# Substitutions in a minibinder against a Macrococcus ImmA/IrrE family metallo-endopeptidase

The target was an ImmA/IrrE family metallo-endopeptidase from Macrococcus.

Target sequence: MEFTYDELFSPFVMKRLDTINLSDLIVPIDGEYQIDVVSICNKLNLNIEYGDYPYSGQCDKENNTIFVNKFEAPVRQRFTIAHELGHYVLNHSGKPFRISDPNKYLINQHIERLANKFAAELLMPRKLMIHLLLKYIESNNWDSNELTDRQIDQLTKSVATELKVSKEALTYRIANERIFN

Starting binder sequence: MEAFLIQKFLAFIDRYLDTGKIDEKALEAFVRQFRKLGMSKFEIENLAHHFSKELQEKVKKILNQ

Predicted starting complex, target first:
């Protein structure tokens, strides 16, 4: 079974990517399952530059460029790209506004949470997570209705590896989507 | 003070971003409250711009009524 990206993404993500055609990007049956975030950036005419930066990532919206720290692990680089893409498609400009300092902090925190939400929903689509979880449950001959905490931990590690995301990110995503509840 | 209004506005933003639908009466109420608190038209437009161009355009329309 294969999925096109437009079948996978949440309404939140799909609305932000509605200017490009996602139906020609797929998750293959027997290939690599990770979302190709670089190809999505390319469709948006975004450049990705890897360099020795004092930060993990940055989005320069004026120059259509995402900067990524080249010394971070590939899994972290992928999340960084998705996070900065989130800032780009959510129109998070860097210009400060004149709301009082405590309110500015609240808005900035929320902007970061939205970029993280976008990255999580892009890299870990619900349908794809469920597909891979069920695949591993079946291959281990486990009962999906009677999973132990150890079995869930093992499933999470395996699926995180397949999606090329951190176990921590997938754990949070699974809980937020109430996959096992 | 202003923090409560901002938190309510951010909850409105979340509902908008998740549904794709702008509750225009709620937005008018937020814009009116921001103006009462002393935010300039430019500041309100810029705040909306941080979340979407669509929202910014709706705010501009409200401010020019």
């Amino acid at each position: 079974m294969e999925f096109t990206y437009d079948e996978l993404f949440s309404p939140f993500v799909m609305k932000r990517l509605d200017t490009i055609n996602l139906s020609d990007l797929i998750v293959p049956i027997d290939g690599e399952y990770q979302i190709d975030v670089v190809s999505i950036c390319n469709k948006l005419n975004l450049n990705i530059e890897y360099g020795d930066y004092p930060y993990s990532g940055q989005c320069d919206k004026e120059n259509n460029t995402i900067f990524v720290n080249k010394f971070e692990a590939p899994v972290r680089q992928r999340f960084t790209i998705a996070h900065e893409l989130g800032h780009y498609v959510l129109n998070h400009s860097g210009k400060p506004f004149r709301i009082s300092d405590p309110n500015k902090y609240l808005i900035n925190q929320h902007i970061e949470r939205l970029a993280n939400k976008f990255a999580a929903e892009l890299l870990m689509p619900r349908k794809l997570m469920i597909h891979l979880l069920l695949k591993y449950i079946e291959s281990n001959n486990w009962d999906s209705n009677e999973l132990t905490d150890r079995q869930i931990d093992q499933l999470t590690k395996s699926v995180a590896t397949e999606l090329k995301v951190s176990k921590e990110a997938l754990t949070y995503r699974i809980a937020n989507e109430r996959i096992f509840n | 003070m202003e923090a409560f209004l901002i938190q309510k506005f951010l909850a409105f933003i979340d509902r908008y971003l998740d549904t794709g639908k702008i509750d225009e009466k709620a937005l008018e109420a937020f814009v009116r409250q921001f103006r009462k608190l002393g935010m300039s038209k430019f500041e309100i437009e810029n705040l909306a711009h941080h979340f979407s161009k669509e929202l910014q355009e709706k705010v501009k329309k409200i401010l020019n009524q």

All structures and binding effects described here were predicted by computation, and none was measured in the laboratory.

## I6->Q, L47->G and H49->L

In the starting binder, the first template, I6 of helix 1 lay against target N103 and I107. In helix 3, L47 also met target I107, and H49 hydrogen-bonded to target N91. The mutant combining I6->Q, L47->G and H49->L was predicted to bind worse and was dropped. It could not be placed reliably on the target. Losing hydrophobic cover over target I107 may have contributed, although the substitutions were not separated.

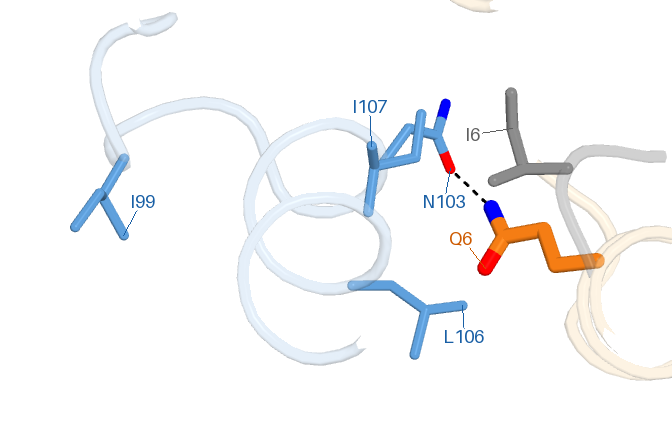
I6->Q beside target I99, N103, L106 and I107, with the old side chain gray, the new one orange and target residues blue. Here and below, any dashes link polar atoms that lie close in one sampled model; the text follows the consensus of the predictions, so the two can differ.

## L10->F

Binder L10, in helix 1, rested against target H110. With L10->F, the modelled binder held the target about as firmly, and the template was retained. The ring additionally reached target L106 and I107, but binder A3 and I6 lost their contacts, perhaps offsetting that gain.

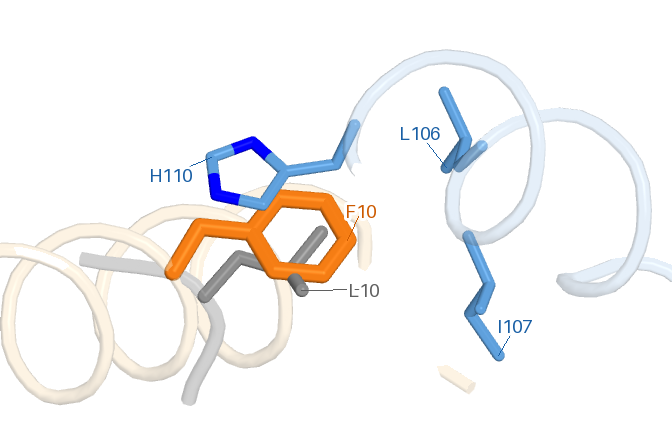
L10->F beside target L106, I107 and H110.

## I13->V, H49->G and Q56->E

Binder H49 engaged target N91, whereas I13 in helix 1 and Q56 in helix 4 had no persistent partner. Introduced into the template, I13->V, H49->G and Q56->E produced a predicted gain in binding, and all were carried forward. V13 stayed out of contact, G49 grazed target H92, S93 and G94, and E56 hydrogen-bonded to target S93. The new bond or reduced bulk beside this loop may have helped.

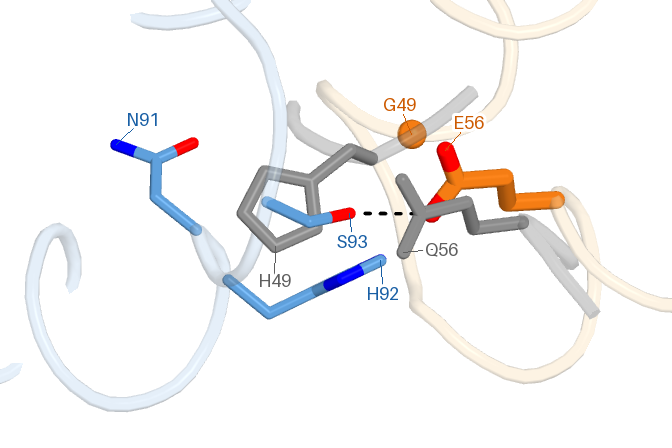
H49->G and Q56->E beside target N91, H92 and S93.

## D14->M and F42->L

Binder D14, in helix 1, hydrogen-bonded to target H110, while F42, in helix 3, leaned on target K95. The computed effect of D14->M with F42->L was a large impairment, and the mutant was discarded. No dependable binding geometry emerged. Methionine cannot replace a carboxylate as a hydrogen-bond partner, a plausible cause, although F42->L may have contributed.

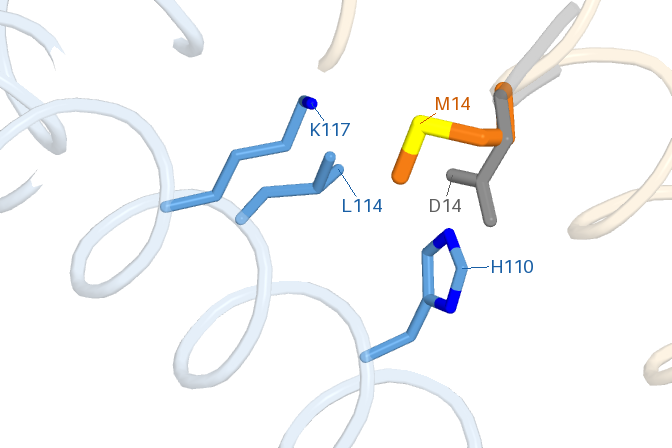
D14->M beside target H110, L114 and K117.

## D14->S, L17->K and F42->A

This mutant again replaced the partners of target H110 and K95, through D14->S and F42->A, and added L17->K. In helix 1, L17 had nestled against target F12, R16 and L114, with a backbone hydrogen bond to R16. The mutant was expected to bind far less avidly than the template and was rejected. Its placement was uncertain, but a charge at a largely hydrophobic site and loss of the aspartate were both plausible liabilities.

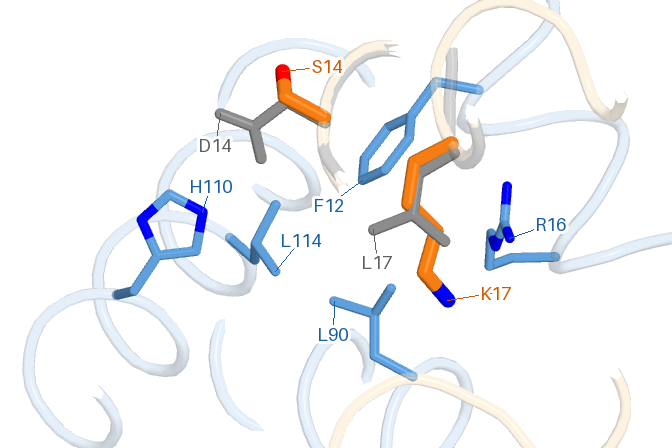
L17->K and D14->S, laid onto the template's pose, beside target F12, R16, L90, H110 and L114.

## L10->F with V13, G49 and E56

L10->F was repeated in the current template, where L10 still touched target H110. In summary, the prediction was a neutral change, and leucine was kept. F10 again spanned target L106, I107 and H110, and binder F51 gained contact with target H110. These added contacts did not explain the lack of benefit.

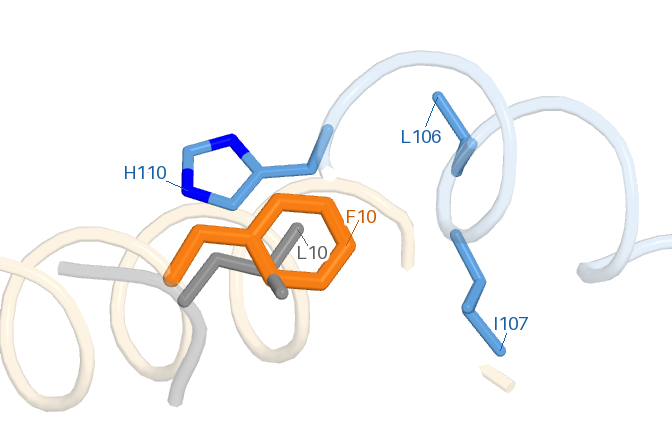
L10->F with target L106, I107 and H110.

## F42->E

F42->E replaced the binder ring lying against target K95. The mutant showed essentially no predicted gain or loss and was not adopted. E42 found no lasting partner, suggesting that the ring's contact was dispensable.

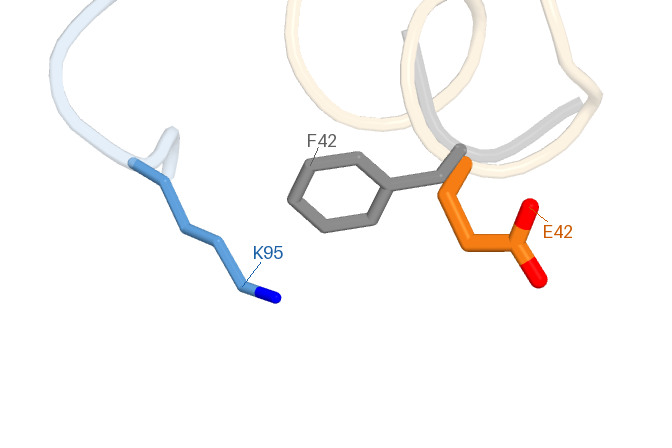
F42->E beside target K95.

## F51->H, S52->V and E56->D

Binder F51, in helix 3, covered target I111 and L114, loop residue S52 brushed target L90, and E56 bonded to target S93. With F51->H, S52->V and E56->D, the modelled binder held the target less firmly, so the template stood. H51 hydrogen-bonded to target H110 and retained I111 but lost L114. V52 remained marginal, and D56 lost the bond to target S93. A more polar ring and a shorter acid may each have fitted less well.

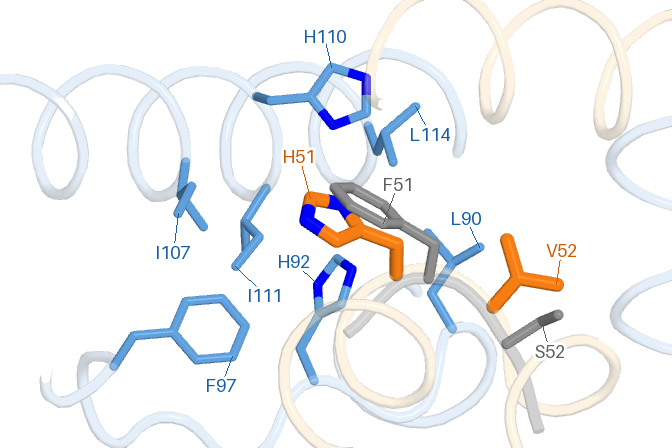
F51->H and S52->V beside target L90, H92, F97, I107, H110, I111 and L114.

## F42->R and E56->K

F42->R and E56->K placed positive charges at the binder positions touching target K95 and S93, respectively. Introduced into the template, they produced a predicted loss in binding and were set aside. Neither new residue maintained a contact, and binder N46 lost its hydrogen bond to the backbone of target K95. The lost bonds, or repulsion near that lysine, could have been responsible.

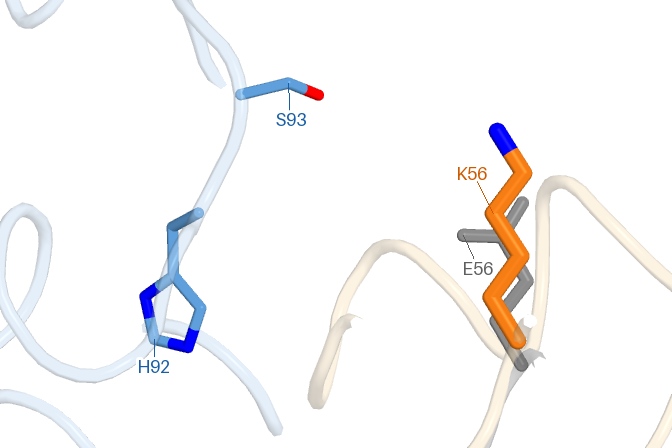
E56->K beside target H92 and S93.

## L47->A

L47->A shortened the helix 3 side chain that abutted target I107. The prediction was impaired binding, and leucine was retained. The mutant had no well-defined position on the target. Together with the earlier mutant containing L47->G, this suggested that target I107 needed a sizeable hydrophobic partner here.

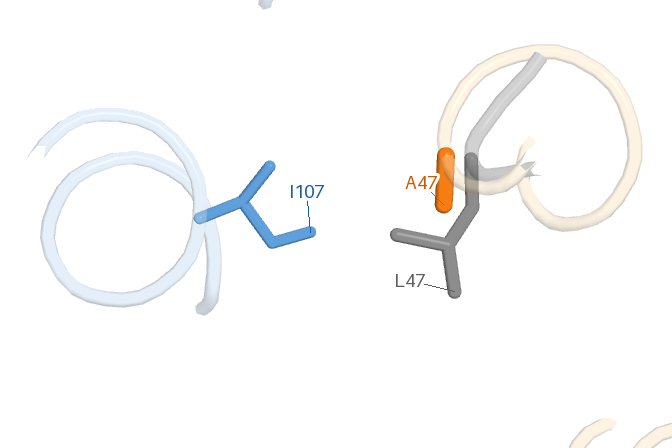
L47->A beside target I107.

## L17->S

L17->S put a small polar residue where leucine had met target F12, R16 and L114. The mutant was expected to bind less avidly than the template and was dropped. S17 touched only target F12, so the loss probably reflected a poorly filled site and the missing backbone bond to target R16.

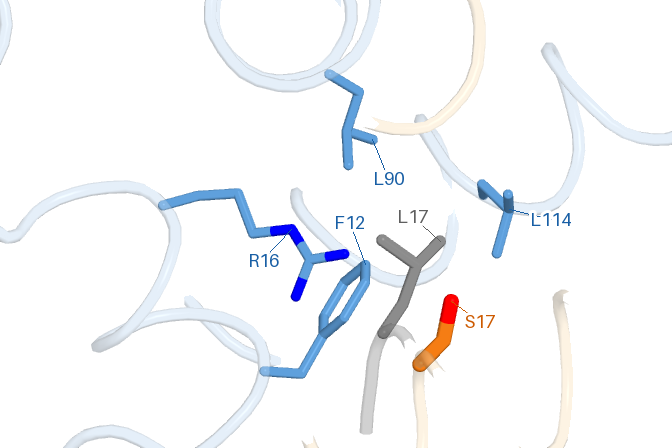
L17->S beside target F12, R16, L90 and L114.

## L10->F and H50->I

Binder L10 contacted target H110, while H50, in helix 3, lay against target G94, F97 and I111 and bonded to the K95 backbone. In summary, L10->F with H50->I was a predicted improvement, and the mutant became the template. F10 covered target L106, I107 and H110, whereas I50 touched only target I111. Since L10->F alone had been neutral, the gain appeared to require H50->I, either independently or in combination. A nonpolar match with target I111 may have outweighed the lost contacts.

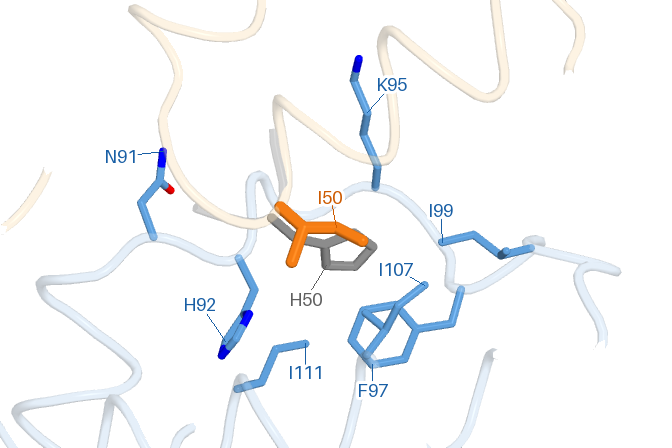
H50->I beside target N91, H92, K95, F97, I99, I107 and I111.

## L17->Y

L17->Y enlarged the binder side chain facing target F12, R16 and L114. The mutant was predicted to bind worse and was discarded. Y17 kept those neighbours and added target L90, but lost the backbone hydrogen bond to target R16. The bulkier ring may have displaced the backbone.

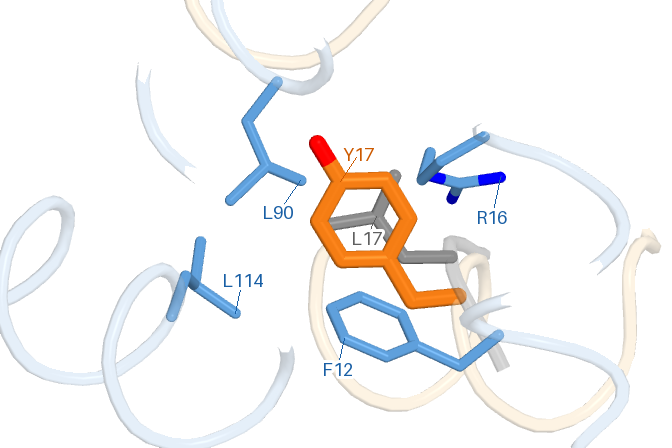
L17->Y beside target F12, R16, L90 and L114.

## E2->M

Binder E2, at the start of helix 1, only skimmed target N103. With E2->M, the modelled binder held the target more firmly, and the substitution entered the template. M2 made the same glancing contact, so the contacts left the gain unexplained.

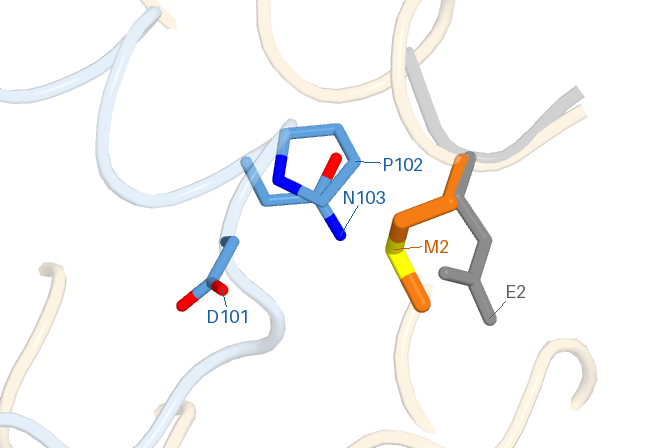
E2->M beside target D101, P102 and N103.

## F42->E with M2, F10 and I50

In this template, binder F42 no longer had a consistent target partner. Introducing F42->E produced no appreciable change in predicted binding, and phenylalanine was kept. E42 was likewise unengaged, consistent with a peripheral position.

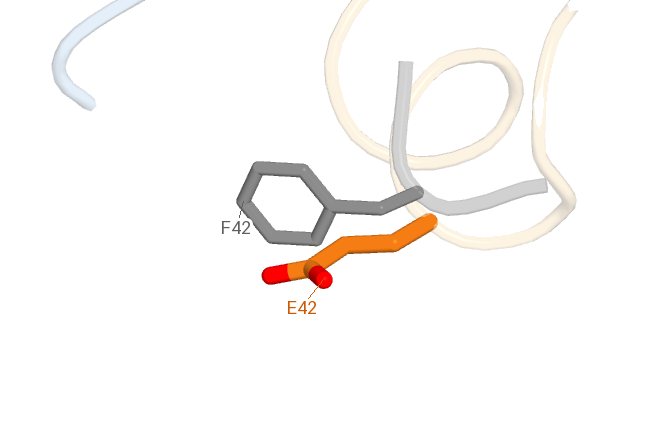
F42->E, with no target residue near enough to be drawn.

## The final design and what the target favored

The best design carried E2->M, L10->F, I13->V, H49->G, H50->I and Q56->E. It was predicted to bind far better than the starting binder, with a confidently modelled interface.

Final binder sequence: MMAFLIQKFFAFVDRYLDTGKIDEKALEAFVRQFRKLGMSKFEIENLAGIFSKELEEKVKKILNQ

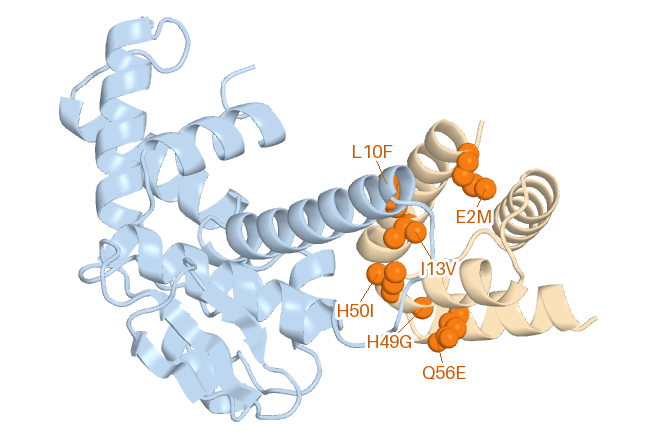
The final complex, with the target pale blue, the binder pale orange and side chains differing from the start as orange spheres.

The predictions favored hydrophobic coverage of the target's helical face from N103 to L114. Binder I6 met target N103, F10 spanned target L106, I107 and H110, L47 met target I107, I50 met target I111, and F51 covered target H110 and L114. Leucine and phenylalanine were comparable at binder position 10 while H50 was present. At position 17, beside target F12, R16 and L114, leucine was preferred to both smaller serine and larger tyrosine.

The favored design bordered this core with acidic side chains. Binder D14 hydrogen-bonded to target H110, while D18 and E56 formed salt bridges with target K117 and K95, respectively. Binder E43 and N46 rested against target loop residues I99 and F97. Glycine was accommodated at binder position 49, position 42 accepted phenylalanine or glutamate, and methionine was preferred to glutamate at position 2.

The predictions argued most directly against shortening binder L47 or replacing L17. They also cautioned against losing the aspartate at position 14, making positions 6 or 51 polar, and shortening or reversing the charge of E56, although that evidence came only from mutants with several substitutions.